User: What chemical problem does this site pose for a nanobody?

Reply: The target, an archaeal HTH hxlR-type domain-containing protein, presents a surface of helix, loop and strand that mixes charged side chains with aromatic rings. A binder must cover it while making up for the water it strips from polar groups. All structures and outcomes here are computed, and no binding has been measured.

User: Here are the sequences, each numbered sequentially, with no antibody numbering scheme.

Target: MNCAEDKLTILEQKHALRLLSCLYTNGGSKRTYLYDAISKTTTAPMKRVNELIDLGLIEETVQEDAPFSKHVELTGEGRLVAEFIIEIEKILSKMP

Starting nanobody: QVQLQESGGGLVQAGGSLRLSCAASGTDVSKDDNGWYRQAPGKERELVAGIFDDGNTGYADSVKGRFTISRDNAKNTVYLQMNSLKPEDTAVYYCAVNESKYGSWYDEKTYWGQGTQVTVSS

Predicted starting complex, target first:
Amino acid sequence: MNCAEDKLTILEQKHALRLLSCLYTNGGSKRTYLYDAISKTTTAPMKRVNELIDLGLIEETVQEDAPFSKHVELTGEGRLVAEFIIEIEKILSKMP
Amino acid sequence: QVQLQESGGGLVQAGGSLRLSCAASGTDVSKDDNGWYRQAPGKERELVAGIFDDGNTGYADSVKGRFTISRDNAKNTVYLQMNSLKPEDTAVYYCAVNESKYGSWYDEKTYWGQGTQVTVSS
């Protein structure tokens, strides 16, 4: 019997589920505001966001004119994954 | 509420230097995307230099190597160092801050200063 390893193990890493849940609940965000919401440090959440971008669950949008801005948000696939995470949270919140 | 106050503009001879300052209140510039824009008479406003919340910068081709954007987080201030100024740099310069906190992400809030005149004489 083999357990899943590759892509699921990214979701096992610190902050992964909370990052996806936060983006689903609150919408897209600048990286710095997102990091502050999740952790007192920036290294771990930054690494996780980059891994979730590489996995295709988060995307970064960059504008280099008016306005000069960038932000991260869930992809379509990221929203689907986050919906399952939200349902898990609902089940857990009901447990005695 | 976000307020931006530009300073440092003025009249300077070609080849000279100026440093523009944008003092911000009501937001933390270290967490925002910041930009300097300019508008010459009869032209559209254009980005001159920008700095993202993560510190990465971008410059218009016309100013690369001559202008440097920076910020001092302790003073909550964004700077534009302008060296080797040319008459074609003459414009009103605007500071802008793009702030996007939690919530309505796609309704990003961009705040603008009043502008400061830079005039470069030949």
């Amino acid at each position: 019997m083999n357990c899943a390893e590759d892509k699921l193990t990214i979701l096992e890493q610190k902050h992964a589920l909370r990052l996806l849940s936060c983006l689903y609940t609150n919408g897209g965000s600048k990286r710095t505001y997102l990091y502050d919401a999740i952790s007192k440090t920036t290294t771990a959440p930054m690494k996780r966001v980059n891994e979730l971008i590489d996995l295709g669950l988060i995307e970064e949008t960059v504008q280099e004119d008016a306005p000069f801005s960038k932000h991260v948000e869930l992809t379509g696939e990221g929203r689907l994954v986050a919906e399952f995470i939200i349902e898990i949270e609902k089940i857990l919140s009901k447990m005695p | 509420q976000v307020q931006l106050q530009e300073s440092g503009g003025g009249l300077v001879q070609a080849g000279g230097s100026l440093r523009l300052s944008c003092a911000a209140s009501g937001t933390d510039v270290s967490k925002d995307d910041n930009g300097w824009y300019r508008q010459a008479p009869g032209k559209e406003r254009e980005l001159v230099a920008g700095i993202f919340d993560d510190g990465n910068t971008g410059y218009a081709d016309s100013v690369k190597g001559r202008f440097t954007i920076s910020r001092d987080n302790a003073k909550n201030t964004v700077y534009l160092q302008m060296n080797s100024l040319k008459p074609e740099d003459t414009a009103v310069y605007y500071c802008a801050v793009n702030e996007s906190k939690y919530g309505s992400w796609y309704d990003e809030k961009t705040y603008w200063g009043q502008g400061t005149q830079v005039t470069v004489s030949s």

What does K31Q/Y102L do to the nanobody?

Reply: It underperforms the start in silico. In CDR1, K31 forms a salt bridge with target D36 and rests against target T32 and Y33, while Y102 in CDR3 only grazes that tyrosine. The variant has no reliable pose. Losing the charge is a plausible cause, though the two replacements cannot be separated.

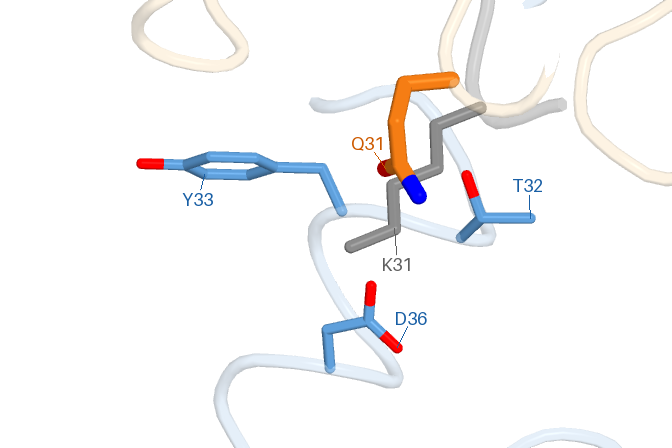
K31Q beside target T32, Y33 and D36, with the old side chain gray, the new one orange and target residues blue. Only one of the repeated predictions is pictured each time, with dashes for its possible hydrogen bonds; the text counts only contacts that most of the models share.

User: And D32E/D54L?

Reply: This pair is expected to hurt, so the start remains the running best. D32 has no stable contact, but D54 in CDR2 pairs with target K70. Leucine cannot balance that charge, which may explain why no dependable pose emerges.

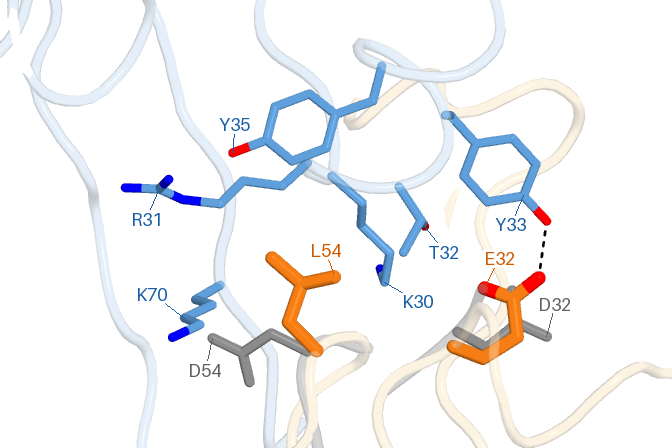
D54L and D32E near target K30, R31, Y33 and K70.

User: How does D53H/Y102V/W105R/Y106F fare?

Reply: It is computed to be strongly unfavorable. D53 in CDR2 hydrogen-bonds to target T32 and the backbone of target R31 and T32, and W105 in CDR3 lies against target G28 and H71. Histidine may fit the aspartate's site poorly, but with four replacements and an unresolved pose, the cause is uncertain.

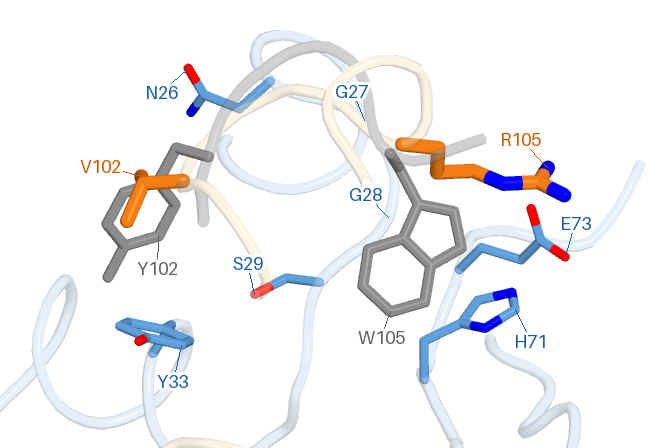
W105R and Y102V laid onto the earlier pose, near target G28, Y33 and H71.

User: What about K31R/W105Y?

Reply: This variant outperforms the start in silico and becomes the running best. R31 keeps the salt bridge to target D36 and the packing on target Y33. Y105 covers target G28 and H71 as tryptophan did, and adds a hydrogen bond between its backbone and G28's. Perhaps the smaller ring lets the loop settle closer, although arginine could equally contribute.

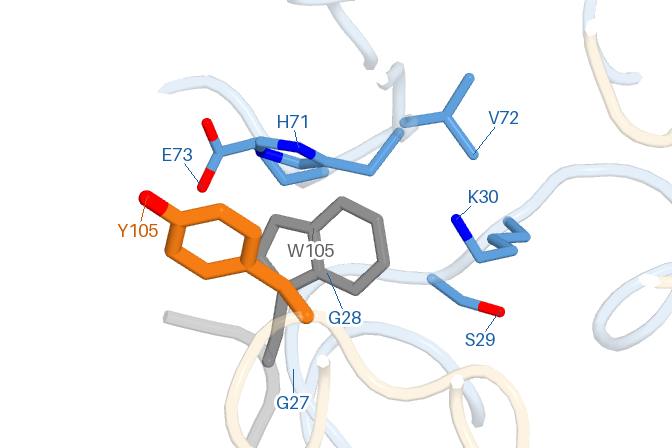
W105Y beside target G28, S29 and H71.

User: From there, what follows from R31D/D33Y/N98S/Y105S?

Reply: Predicted binding diminishes sharply. The binder's R31 pairs with target D36, while its D33 and N98 both engage target K30. The variant puts an acid opposite D36, removes the acid beside K30 and shrinks two other contacting side chains. Any of these could account for its uncertain placement.

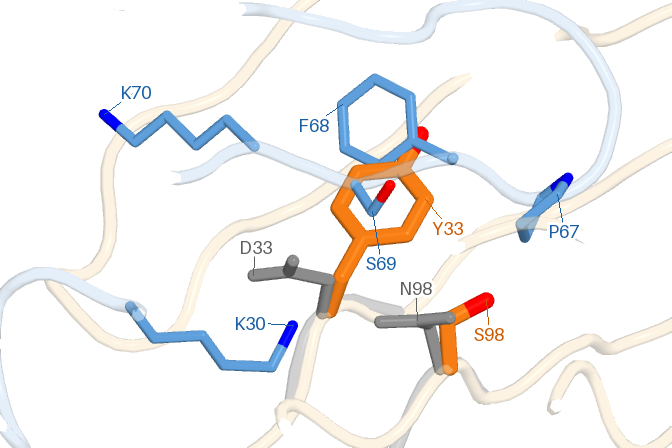
D33Y and N98S laid onto the earlier pose, near target K30, S69 and K70.

User: How about D32N/S100Q?

Reply: It is predicted to boost binding and is carried forward. Where D32 had no lasting contact, N32 packs against and hydrogen-bonds to target Y33. In CDR3, S100 offered just a backbone hydrogen bond to that tyrosine. Q100 lies along target S29, K30 and Y33, bonding to S29 and the K30 backbone. Amides both donate and accept hydrogen bonds, which probably suits this polar stretch.

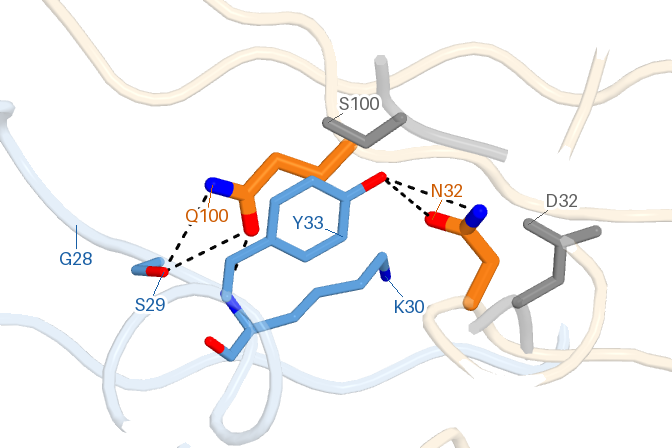
S100Q and D32N beside target S29, K30 and Y33.

User: What comes of F52Y/N56T/Y102A/S104D?

Reply: These are computed to be favorable together, giving a new running best. In CDR2, Y52 retains phenylalanine's packing on target F68, S69 and K70, gives up target V62 and gains a hydrogen bond to the backbone of target Q63. T56 bonds to K70, which asparagine only brushed. A102 loses the packing on target Y33, and position 104 stays marginal. The new hydrogen bonds plausibly outweigh the losses, which include framework Y37's contacts with target D65 and A66.

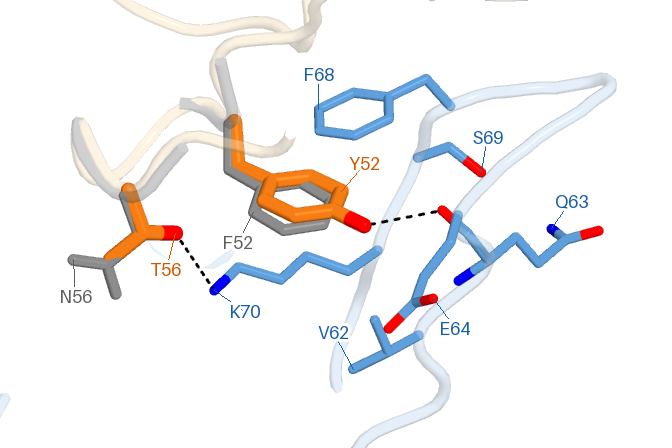
F52Y and N56T beside target V62, Q63, F68 and K70.

User: And G50S/D54R/G58P/Y105I?

Reply: It underperforms badly in silico. D54R turns the salt bridge with target K70 into a likely repulsion. The CDR2 glycines skirt target F68, where larger residues might crowd it or strain the binder's backbone, and Y105 is by now peripheral. No trustworthy pose is available to distinguish these effects.

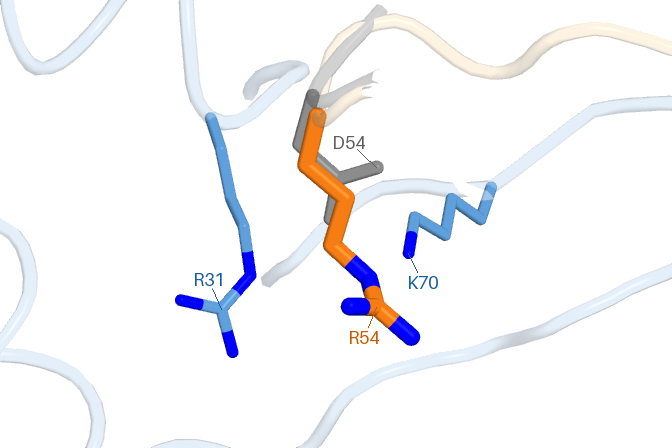
D54R laid onto the earlier pose, near target R31 and K70.

User: What does Y105R/Y106F do?

Reply: It is computed to be about neutral, and the running best stays. Position 105 only skims target N26 before and after. It is Y106 that now covers target G28, S29 and H71 and makes a backbone hydrogen bond with N26. Phenylalanine preserves all that but loses the bond to target K30, suggesting that the ring matters more than its hydroxyl.

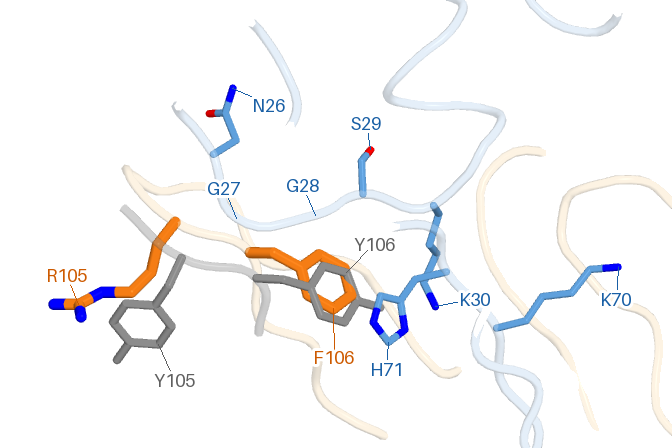
Y106F and Y105R near target N26, G28, K30 and H71.

User: How does N32D/Y52F/Q100P/Y105R compare?

Reply: It is expected to hurt greatly. The variant reverses two adopted replacements, at residues bonding to target Y33 and Q63, and proline removes the amide reaching target S29 and K30. No convincing pose remains. Y105R was tolerated alongside Y106F, so the other three are likelier causes.

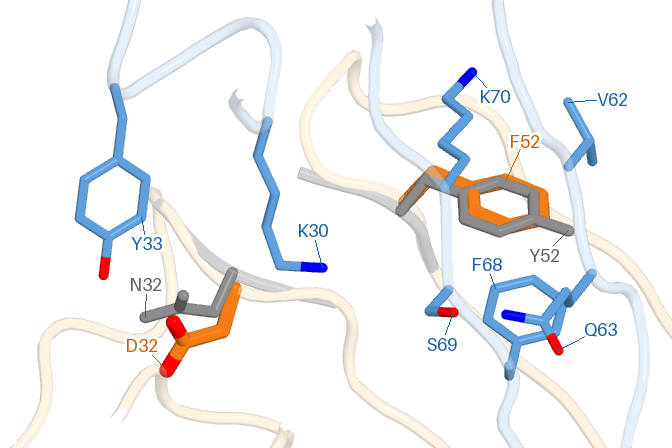
Y52F and N32D laid onto the earlier pose, near target Y33, Q63 and F68.

User: What about G58V/N98K?

Reply: The pair is predicted to diminish binding severely. N98 in CDR3 hydrogen-bonds to target K30 and touches target S69, so lysine would bring like charges together. Valine also adds bulk near target F68. Both explanations are inferences, since the complex cannot be placed reliably.

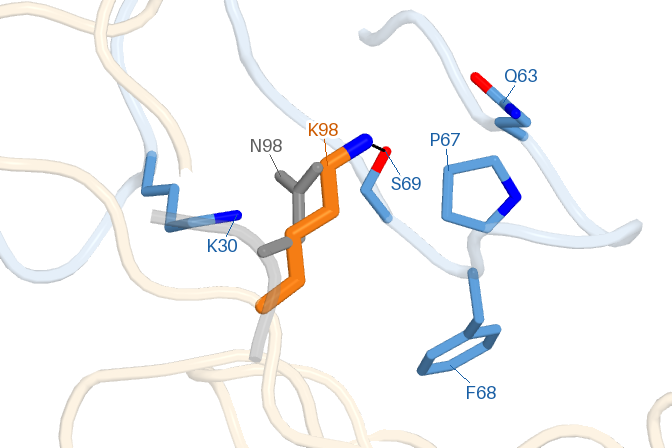
N98K near target K30, P67 and S69.

User: And R31F/Y52W?

Reply: This variant falls far behind the running best in silico. F31 still rests on target T32 and Y33 but cannot form the salt bridge with target D36. W52 spreads onto target V62 and E64 yet loses the bond to target Q63, and the binder's N32 lets go of Y33. Extra aromatic surface apparently fails to repay the lost polar contacts.

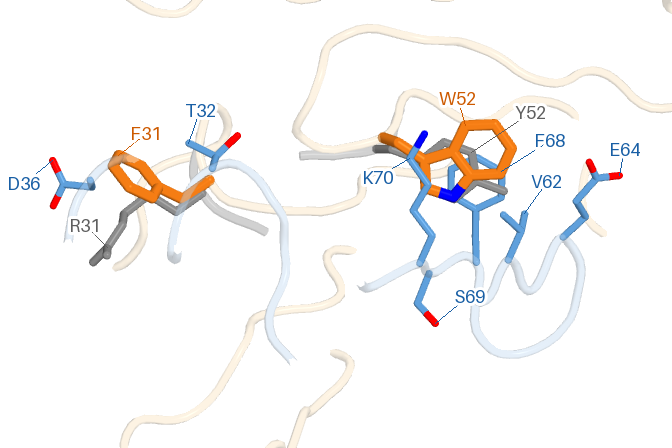
Y52W and R31F near target T32, D36, V62 and F68.

User: What if the combination is D33V/Y52W?

Reply: That is computed to be highly unfavorable. D33 in CDR1 pairs with target K30 and hydrogen-bonds to the backbone of target K70, and valine's side chain can do neither. Y52W retained a pose in the previous variant but does not here, which suggests that the aspartate helps anchor the binder.

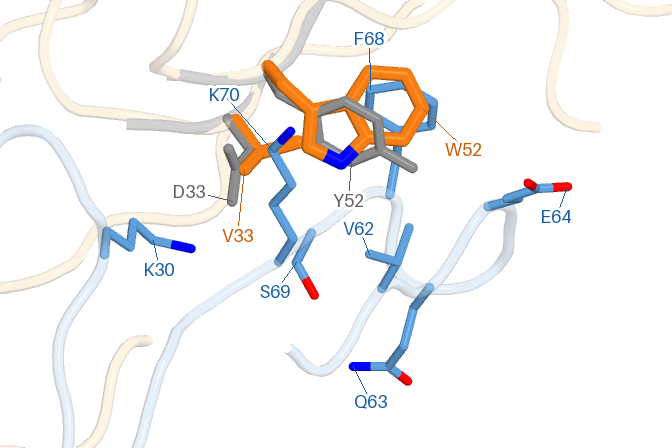
Y52W and D33V laid onto the earlier pose, near target K30, Q63 and K70.

User: How does G50Q/D54N do?

Reply: A large drop in binding is predicted. Q50 gains packing against target F68, but N54 only brushes target R31 and K70, and the salt bridge is gone. The binder's Y52 also loses its bond to target Q63. Asparagine nearly matches aspartate in shape, so charge may be what counts, though Q50 could be disturbing its neighbors.

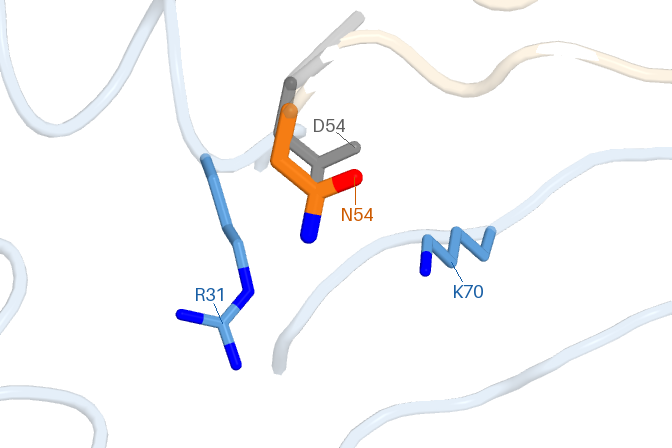
D54N near target R31 and K70.

User: And G58S/E108S?

Reply: Little change is expected, and the running best is kept. E108 in CDR3 pairs with target K30 and bonds to target S69, whereas serine hardly reaches S69. Meanwhile S58 packs on target F68, and the binder's N98 gains a bond to S69. Either these compensate, or this salt bridge contributes little while binder D33 also serves K30.

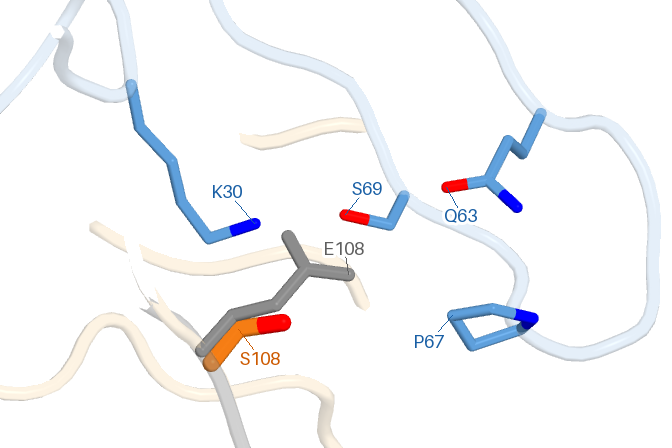
E108S near target K30, P67 and S69.

User: What is the outcome of D33Q/D54Q?

Reply: It is expected to hurt considerably. The two aspartates pair with target K30 and K70, respectively. Glutamine remains polar but is longer and uncharged, and no credible pose results. Polarity alone seems insufficient for at least one of these positions.

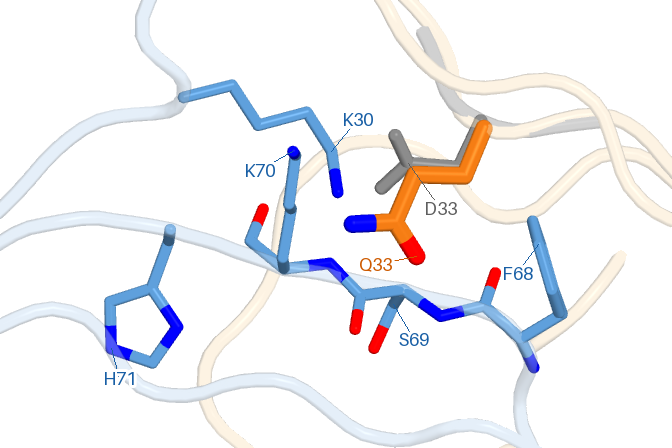
D33Q laid onto the earlier pose, near target K30, S69 and K70.

User: How about N32W/Y52V?

Reply: In silico, it underperforms by a wide margin. W32 packs on target K30 and Y33 but lacks asparagine's hydrogen bond to Y33. V52 still touches target F68 and K70, while losing target S69 and the bond to Q63. The binder's Y106 also stops bonding to K30. Again, hydrophobic contact seems a poor substitute for well-placed hydrogen bonds.

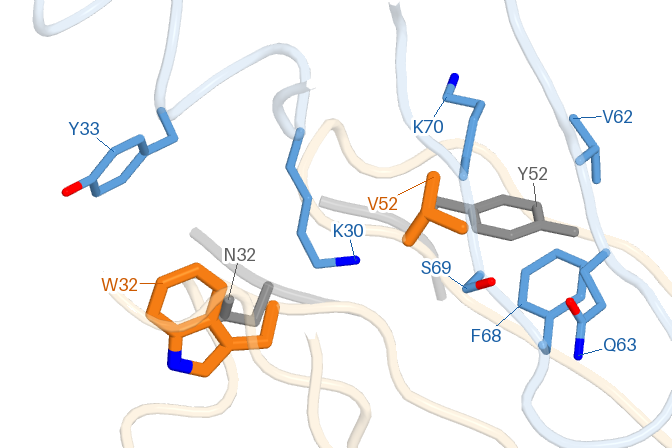
Y52V and N32W near target K30, Y33, Q63 and F68.

User: And Q100L/T110W?

Reply: These are computed to be markedly unfavorable. L100 packs along target G28, S29, K30 and H71 without glutamine's hydrogen bonds. W110 gains contact with target P67 and S69, where threonine only grazed P67. The binder's Y106 loses its backbone bond to target N26, so the cost may extend along CDR3.

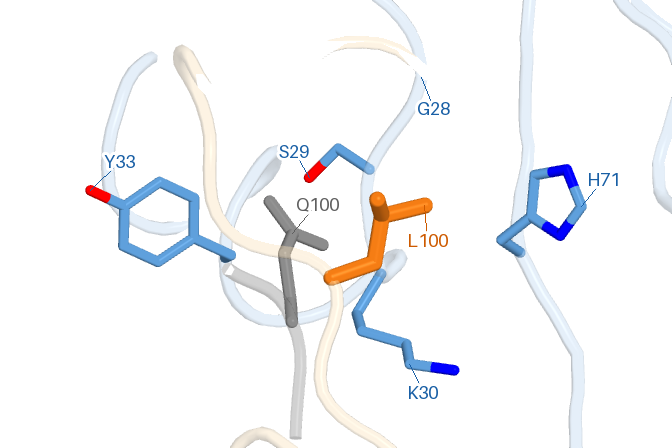
Q100L near target S29, K30, Y33 and H71.

User: Which design is best overall?

Reply: The one carrying K31R/D32N/F52Y/N56T/S100Q/Y102A/S104D/W105Y. It far outperforms the start in silico, and its interface is predicted with confidence.

Final nanobody: QVQLQESGGGLVQAGGSLRLSCAASGTDVSRNDNGWYRQAPGKERELVAGIYDDGTTGYADSVKGRFTISRDNAKNTVYLQMNSLKPEDTAVYYCAVNEQKAGDYYDEKTYWGQGTQVTVSS

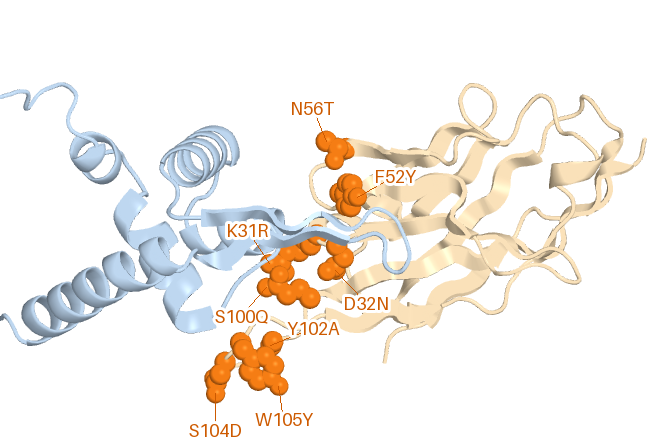
The whole final complex, with the target pale blue, the binder pale orange and side chains that differ from the start as orange spheres.

User: What does this target want from a binder?

Reply: The predictions favor complementary charges: aspartates at binder positions 33 and 54 facing target K30 and K70, and a basic residue at 31 facing target D36. Around these, they favor hydrogen-bonding side chains: N32 at target Y33, D53 at target T32, T56 at K70, and N98 and Q100 around K30. Tyrosine suits binder position 52 by combining packing on target F68 with a bond to the Q63 backbone, while 106 accepts tyrosine or phenylalanine over target G28 and H71.

Binder positions 102, 105 and 108 look more forgiving, although every replacement came with others, so individual roles remain inferred. The predictions disfavor neutralizing or reversing the charges at 31, 33 and 54, placing positive charge beside the target's lysines, and trading fitted hydrogen bonds for hydrophobic bulk.